Mutating a nanobody against a bacterial DUF3887 domain-containing protein

Target, a bacterial DUF3887 domain-containing protein: MRIKGMIVIGFLLMSASVCQAQDQPPRAMAENFFRMLQAGKVSQAYDQLFVGSSIPQVKPQEAEMVKRQTESGLSLYGKILGFELVREEKFGTSVVRLVYVLKSEKNPTVWELYFYKPKANWFLARFFFNDQFQLLEAKQ

Starting nanobody and first reference, numbered sequentially: QVQLVESGGGLVQPGGRLRLSCAASGFIFNRAWMQWYRQSPGTERELVAAIAFSGVATDYGDSVKGRFTISRDNAKTTVYLEMNSLKPEDTATYYCSAFEPLDQYWGRGTQVTVSS

Structure prediction before any mutation:
């Protein structure tokens, strides 16, 4: 009886051994985020992006502010038409930097995401976005 | 060190005008969404206006729409708030704020008092 609840949760995540929602590579995490933004699910998109990160506990007001700003920007830049990976940089085995263009009807936005894997799972460590193109430049 | 220095506050009659300025330094200005907040004693700090990095997108609190205008000059690293048709309920300390995702910086504030 006690094992059935843990088995159900574990097997829903672990019986998809080829698909584990909490153990996804950084590109899958980032592209899920952008698909959820495209579907208008801004708050949920950030909640999923922050899974495994300390950001919601350490900076809860900032996490809510970035949701509001994303919603405001998206409402003014028009429908999200898609997204495109511009750059992927791997720093050893534990850090990945991804740069995306989010394509909206009236204005693009550029997104820079850093993912970190201290043990088995990736989580978001830091991100930036801008409606100008500075983030497309390679890091030196 | 990040610095946000507001100016332009003061005492004004209802229906009057004021222009607030916020001089910014110590960070890369065009990486920040610039904001104005206000707070009256005994209330929570509320968003008044926000402006995106390039100035293309703006957002306003419902109570100030049509009366206030936010703008920015990235070359001068300065953000402005044009305040028209001022009402007594606009009386507050106005704070300039810079937001880089997950980092927020605040000015010291400037007092705006609207009284008959």
């Amino acid at each position: 009886m006690r094992i059935k609840g843990m088995i159900v949760i574990g097997f829903l995540l672990m019986s998809a051994s080829v698909c584990q929602a909490q153990d996804q590579p950084p590109r899958a995490m980032a592209e899920n985020f952008f698909r959820m933004l495209q579907a208008g699910k801004v708050s949920q998109a950030y909640d999923q992006l922050f899974v495994g990160s300390s950001i919601p506990q350490v900076k809860p007001q900032e996490a809510e502010m970035v949701k509001r700003q994303t919603e405001s920007g998206l409402s003014l830049y028009g429908k999200i038409l898609g997204f495109e990976l511009v750059r992927e940089e791997k720093f050893g085995t534990s850090v990945v930097r991804l740069v995306y263009v989010l394509k909206s009807e009236k204005n693009p936005t550029v997104w820079e995401l850093y993912f970190y894997k201290p043990k088995a799972n990736w989580f978001l460590a830091r991100f930036f976005f801008n409606d100008q193109f500075q983030l497309l430049e390679a890091k030196q | 060190q990040v610095q946000l220095v507001e100016s332009g506050g003061g005492l004004v009659q209802p229906g009057g005008r004021l222009r607030l300025s916020c001089a910014a330094s110590g960070f890369i200005f065009n990486r920040a969404w610039m904001q104005w907040y206000r707070q009256s004693p005994g209330t929570e700090r509320e968003l008044v206006a926000a402006i995106a990095f390039s100035g293309v997108a703006t957002d306003y609190g419902d109570s100030v729409k049509g009366r206030f205008t936010i703008s920015r000059d990235n070359a001068k690293t300065t953000v402005y708030l044009e305040m028209n048709s001022l009402k007594p309920e606009d009386t507050a300390t106005y704070y300039c704020s810079a937001f880089e995702p997950l980092d927020q910086y605040w000015g010291r504030g400037t007092q705006v008092t609207v009284s008959s």

All structures and binding changes described here were computed, not measured.

The predicted interaction between the target and the T58→V mutant was essentially unaffected. Threonine at this CDR2 position only grazed target L76, and the similarly sized valine did the same. Binder W33 picked up a contact with target G73, to no evident benefit. The starting design remained the reference.

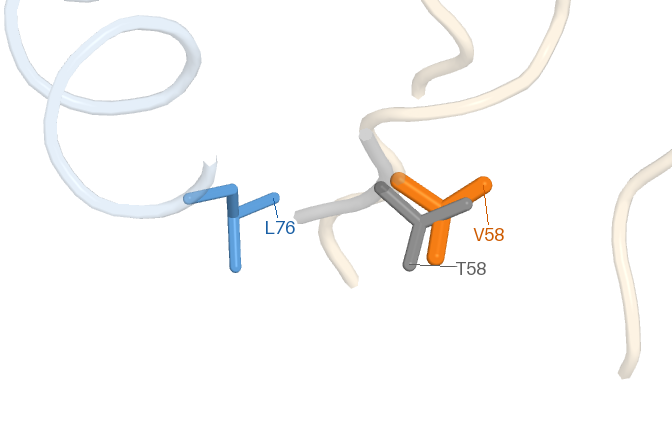
T58→V beside target L76, with the old side chain in gray, the new one in orange and target residues in blue. In every panel, a dashed line is a polar contact in that particular model; the text goes by what most predictions agree on, which may be fewer bonds.

F99→Q was likely neutral for binding, relative to the reference. In CDR3, F99 had rested against the target's helical residues E62, M65, V66 and Q69. Glutamine kept the M65 contact and hydrogen-bonded to the E62 backbone, which may have offset the lost aromatic packing. The mutation was not kept.

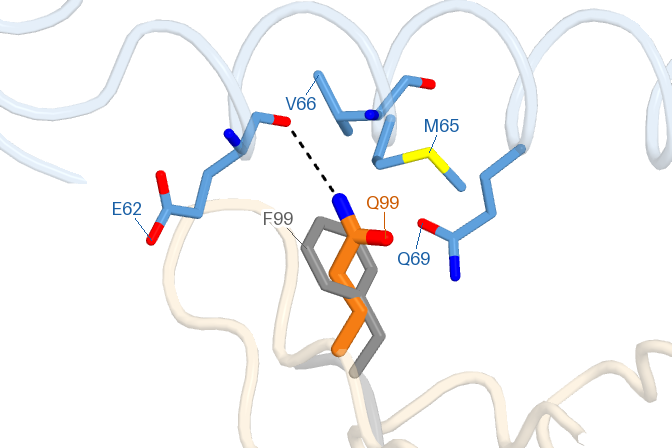
F99→Q with target E62, M65, V66 and Q69.

In the modelled complex, P101→N + L102→F was an affinity-neutral change. CDR3 P101 had lain against target V66, F127 and F129, whereas asparagine only brushed F127. F102 kept the leucine's contacts and added target V66, which binder F99 no longer reached, and binder R31 met target F128. Gains may have balanced losses, but the two mutations could not be judged separately. Neither was retained.

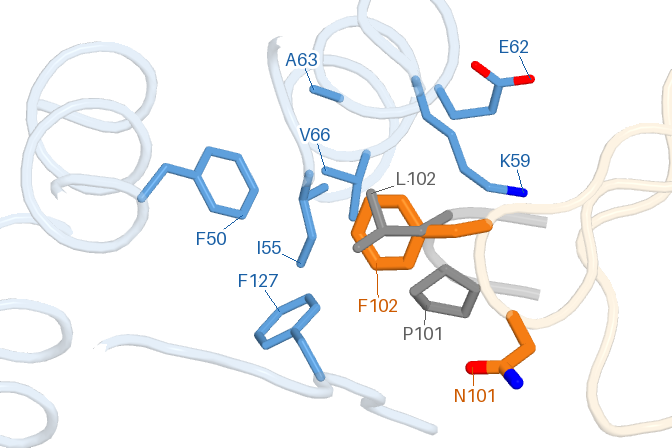
P101→N + L102→F with target I55, K59, E62, V66 and F127.

By the model's reckoning, L102→Y was a weaker binder than the reference. Leucine had fitted against target I55, E62 and F127, with its backbone hydrogen-bonded to target K59. The mutant could not be placed reliably, so there were no new contacts to interpret. Since phenylalanine had been tolerated alongside P101→N, the added hydroxyl was one possible cause. L102 stayed.

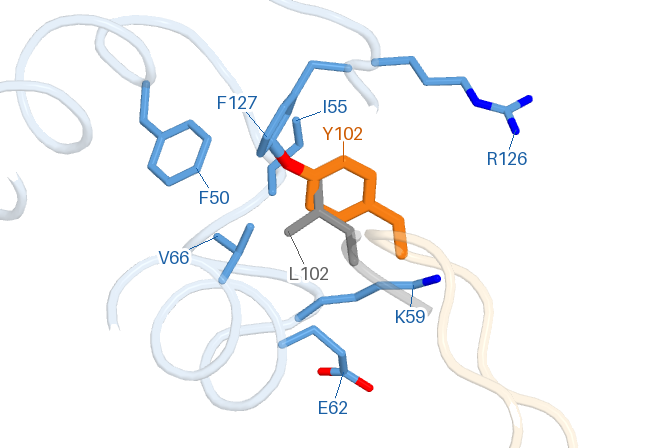
L102→Y with target I55, K59, E62 and F127.

P101→A seemed to diminish predicted affinity. Alanine gave up the proline's packing against target V66, F127 and F129 and only skimmed F127 and F128. It probably left this hydrophobic patch poorly covered, without the larger neighbour at position 102 that had accompanied asparagine. The reference was unchanged.

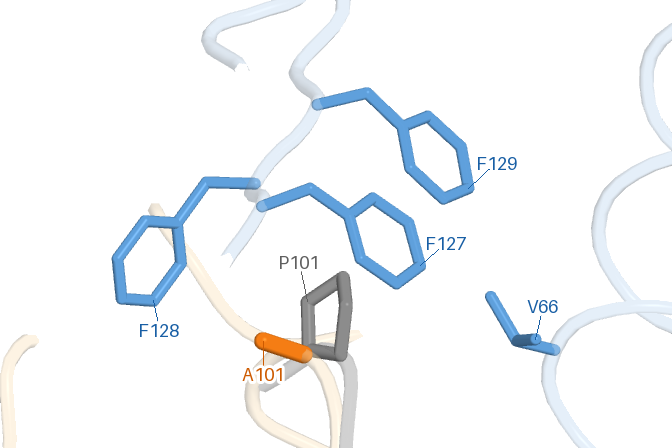
P101→A with target V66, F127, F128 and F129.

For mutant S54→E, computed target binding was greatly diminished. The CDR2 serine had hydrogen-bonded to target loop residue D131 through both backbone and side chain, while touching Q132. No dependable binding arrangement emerged for the mutant. A longer, negatively charged side chain would plausibly crowd this loop and repel the aspartate. It was discarded.

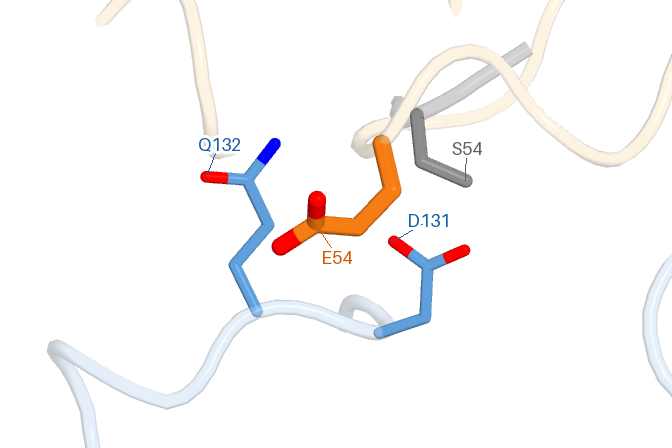
S54→E with target D131 and Q132.

The predicted interaction between the target and the S54→R mutant suffered. Arginine formed a salt bridge with target D131 and still touched Q132, but the serine's hydrogen bonds disappeared. Binder A57 also lost target Y77, and binder D59 lost its hydrogen bond to target S72. Complementary charge apparently could not replace the close fit of a small polar residue, and S54 stayed.

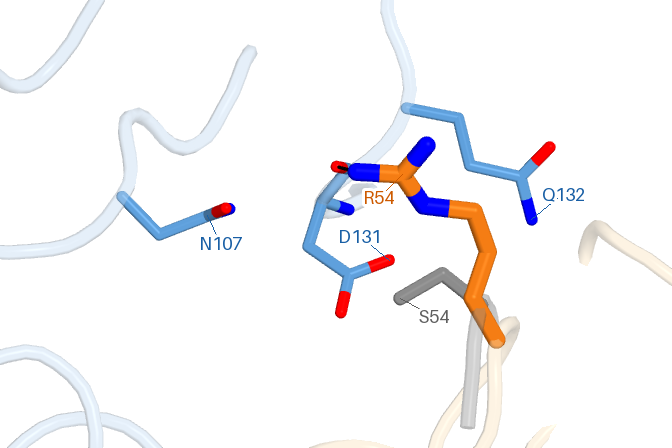
S54→R with target N107, D131 and Q132.

Relative to the reference, F53→I was predicted to be detrimental to binding. The CDR2 phenylalanine had spanned target F129, N130 and D131, while isoleucine met N130 and Q132. The backbone hydrogen bond from binder N30 to target N130 was lost, as was the contact of binder L102 with target E62. A branched side chain may have suited this stretch less well than a flat ring. It was not kept.

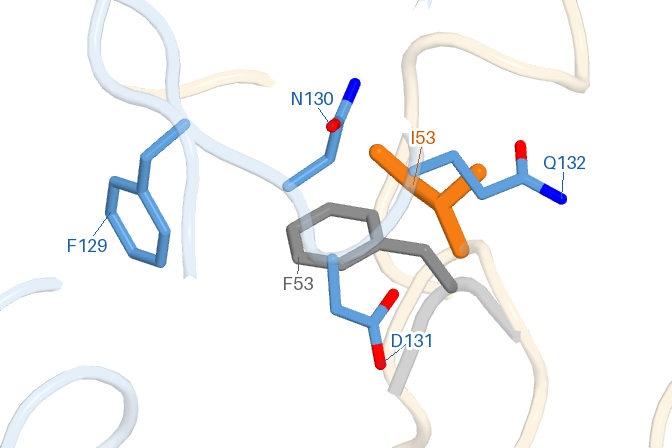
F53→I with target F129, N130, D131 and Q132.

For the binder in the modelled complex, R31→L was an affinity-reducing change. The CDR1 arginine had made only glancing contact with target N130, whereas leucine settled against both N130 and L135. This added packing did not explain the decline. R31 was retained.

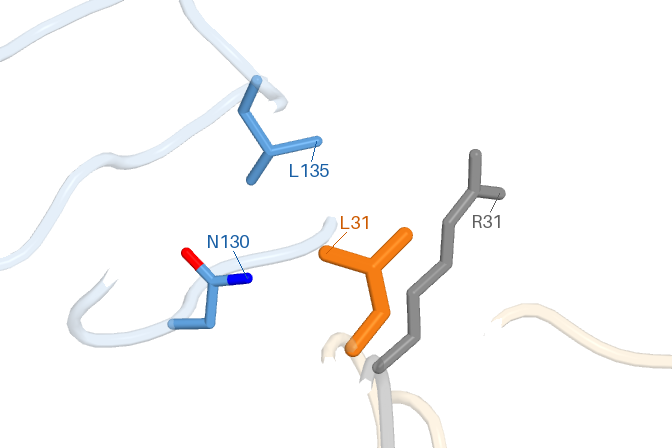
R31→L with target N130 and L135.

The model judged F99→W a stronger binder than the reference. Tryptophan kept target M65, V66 and Q69 and exchanged E62 for F129, so its larger ring probably helped by bridging helix and strand. Elsewhere, binder W33 shifted from target Q69 to G73 and L76, and binder N30 gained a backbone hydrogen bond to target Q132. Binder A57 lost target Y77, and binder D59 lost its hydrogen bond to target S72. This mutant became the reference.

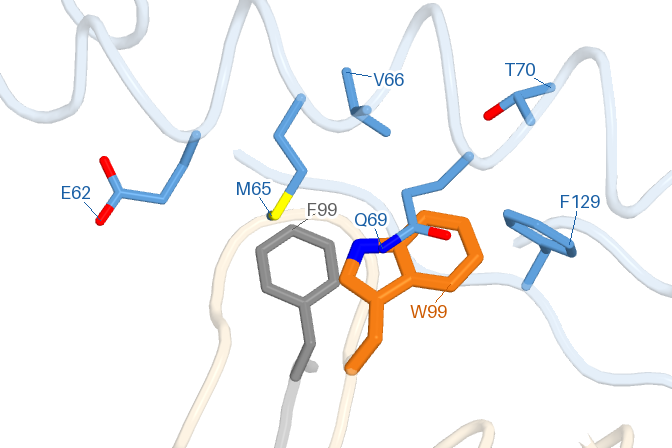
F99→W with target E62, M65, V66, Q69, T70 and F129.

W33→T appeared to diminish predicted affinity sharply. In the new reference, this CDR1 tryptophan covered G73, L76 and Y77 on a target helix. The mutant's placement was too uncertain to read contacts from. Glycine leaves room on a helix surface for a broad ring, and threonine was presumably too small to fill it. W33 stayed.

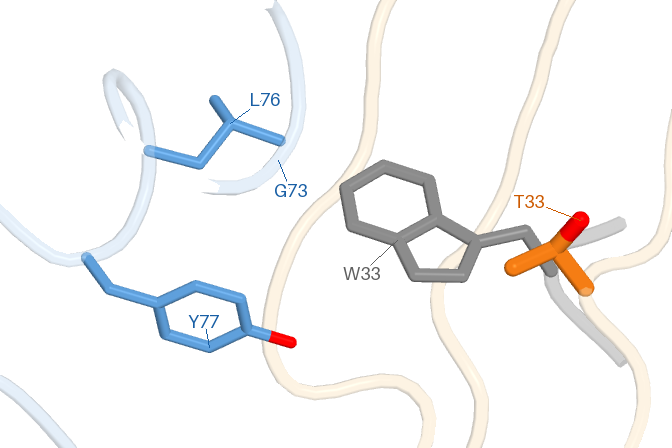
W33→T with target G73, L76 and Y77.

With mutant S54→F, modelled target binding fell steeply. The serine's hydrogen bonds to target D131 were again at stake, and the prediction gave no trustworthy complex. Phenylalanine has no hydroxyl to offer and, like glutamate and arginine, is much larger than serine, which suggested a need for a small hydrogen-bonding residue here. The mutation was dropped.

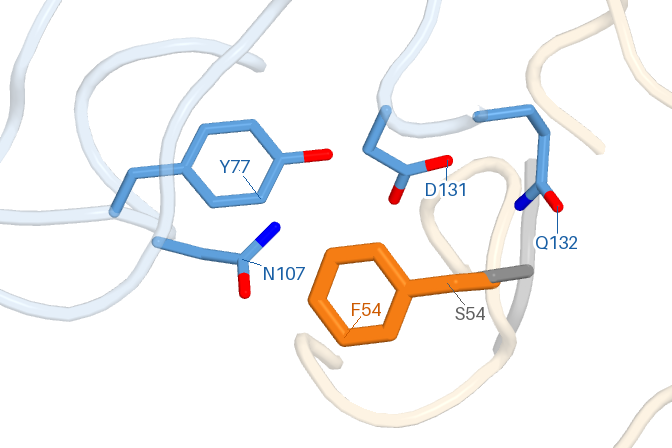
S54→F with target Y77, N107, D131 and Q132.

The computed interaction between the target and the F53→Y + D59→L mutant suffered. In CDR2, Y53 traded packing on target F129, N130 and D131 for a backbone hydrogen bond to N130 and contact with Q132. L59 spread over target S72, G73 and L76, where aspartate had met only L76, and binder W33 lost G73 and L76. Binder R31 replaced N30 in bonding to the target's N130. Leucine may have displaced the tryptophan, but neither mutation could be blamed alone, and both were dropped.

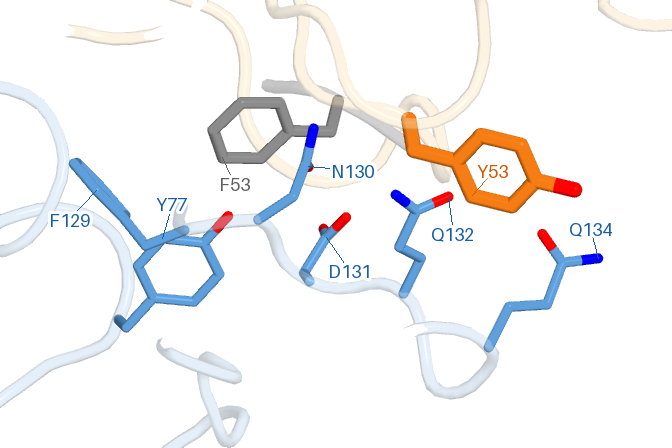
F53→Y with target Y77, F129, N130, D131 and Q132.

L102→G was expected to be detrimental to binding, compared with the reference. The leucine had contacted target I55, V66 and F127, with a backbone hydrogen bond to K59. Glycine offered only a backbone hydrogen bond to target Q69, while binder Q35 lost its own bond to that residue and binder W33 shifted away from target L76. Lost hydrophobic packing and a looser CDR3 were both plausible causes. L102 was kept.

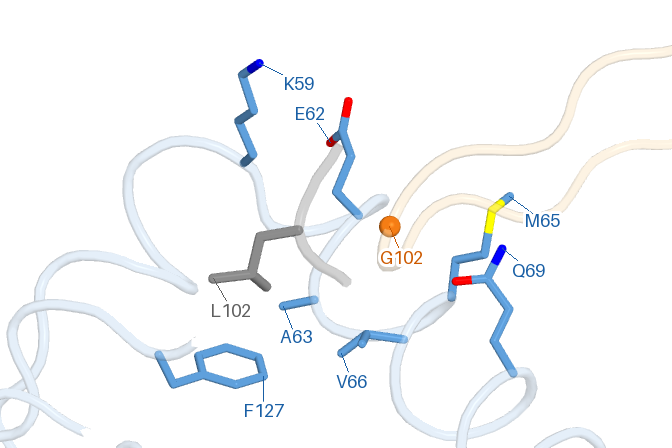
L102→G with target K59, V66, Q69 and F127.

In the predicted complex, V56→R was a strongly affinity-reducing change. The CDR2 valine had sat against target N107 and D131, but arginine hardly reached either and made no salt bridge with the aspartate. Binder W33 lost target L76 and Y77 and met F129 instead, and binder N30 lost its bond to target Q132. The long charged side chain seemed to unsettle the surrounding interface, and it was rejected.

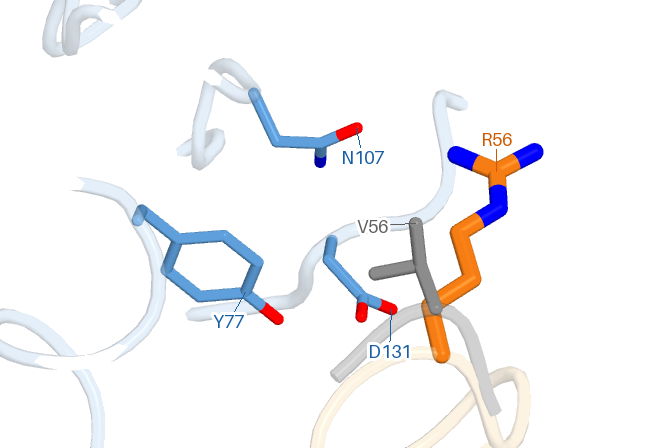
V56→R with target Y77, N107 and D131.

By the model's estimate, P101→M bound more strongly than the reference. Proline had touched target F127 and F129, and methionine added F128. Binder R31 also reached F128, binder L102 met target E62, and binder Q104 hydrogen-bonded to target Q69, although binder W99 lost target V66 and L102 lost its bond to target K59. A long, flexible, nonpolar side chain probably covered the aromatic strand better than the shorter residues had. The reference now carried F99→W + P101→M.

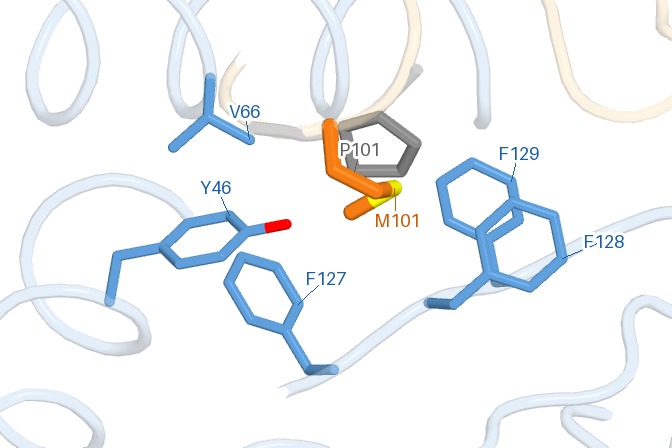
P101→M with target Y46, V66, F127, F128 and F129.

A57→N seemed to reduce computed affinity severely. The CDR2 alanine had only lightly touched target L76 and Y77, and the mutant could not be positioned with confidence. Such faint contacts did not account for so large a loss, though a bigger polar group may have had no room beside these hydrophobic residues. A57 stayed.

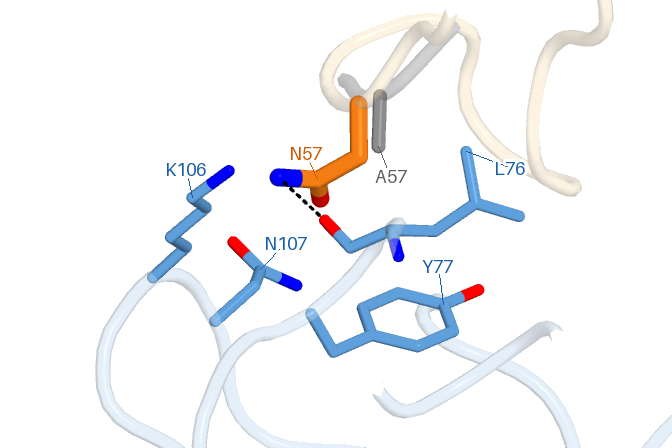
A57→N with target L76, Y77, K106 and N107.

For mutant F53→H + D103→N, predicted target binding was enhanced. Histidine preserved the phenylalanine's packing along target F129, N130 and D131 and added hydrogen bonds to the backbone of F129 and D131. In CDR3, D103 had lain at the fringe of target K59 and M65, and N103 grazed only M65, while binder E100 gained target F128. The histidine's bonds offered the more visible explanation, but removing the charge at 103 could also have contributed. Both mutations were kept.

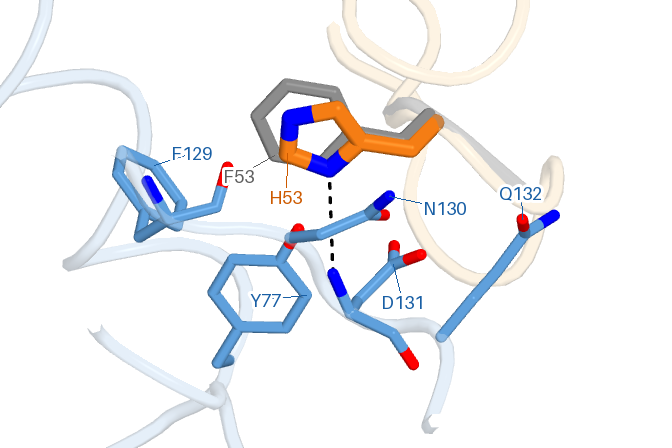
F53→H with target Y77, F129, N130, D131 and Q132.

The best design carried F53→H + F99→W + P101→M + D103→N. Its interface was modelled with confidence, and it was predicted to bind far better than the starting nanobody.

Final sequence: QVQLVESGGGLVQPGGRLRLSCAASGFIFNRAWMQWYRQSPGTERELVAAIAHSGVATDYGDSVKGRFTISRDNAKTTVYLEMNSLKPEDTATYYCSAWEMLNQYWGRGTQVTVSS

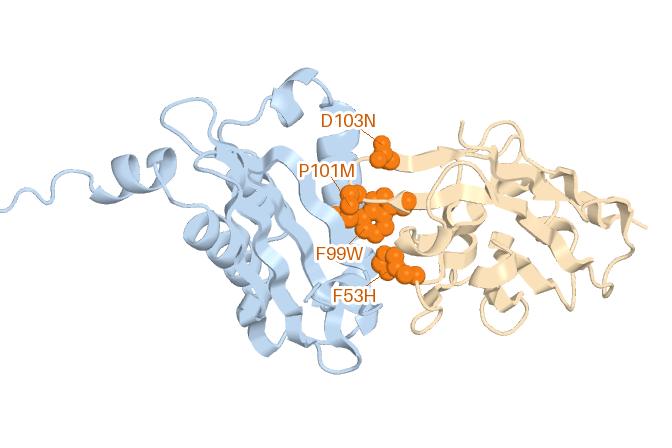
The whole final complex, with the target in pale blue, the binder in pale orange and the side chains that differ from the start as orange spheres.

Against this target, the predictions favored large nonpolar CDR3 side chains covering the helical surface and the adjoining aromatic strand. Binder W99 linked target M65, Q69 and T70 to F129, binder M101 lay along target F127 to F129, and binder L102 met target I55, E62, V66 and F127. In CDR1, they favored the broad ring of W33 over target G73, L76 and Y77. Binder Q35 and Q104 supplied hydrogen bonds to target Q69, though neither position was varied.

In CDR2, the predictions favored close fit and hydrogen bonding. Position 53 did best with a compact ring able to bond to the target backbone, namely histidine, tested only together with N103. Position 54 did best with serine against target D131, and positions 56 and 57 with the small nonpolar valine and alanine. The predictions argued against enlarging binder positions 54, 56 or 57, even with a charge complementary to the target, and against shrinking 33, 101 or 102. Isoleucine at 53, tyrosine at 102, leucine at 31 and the Y53 and L59 pair were also disfavored, and an added contact alone was no assurance of better predicted binding.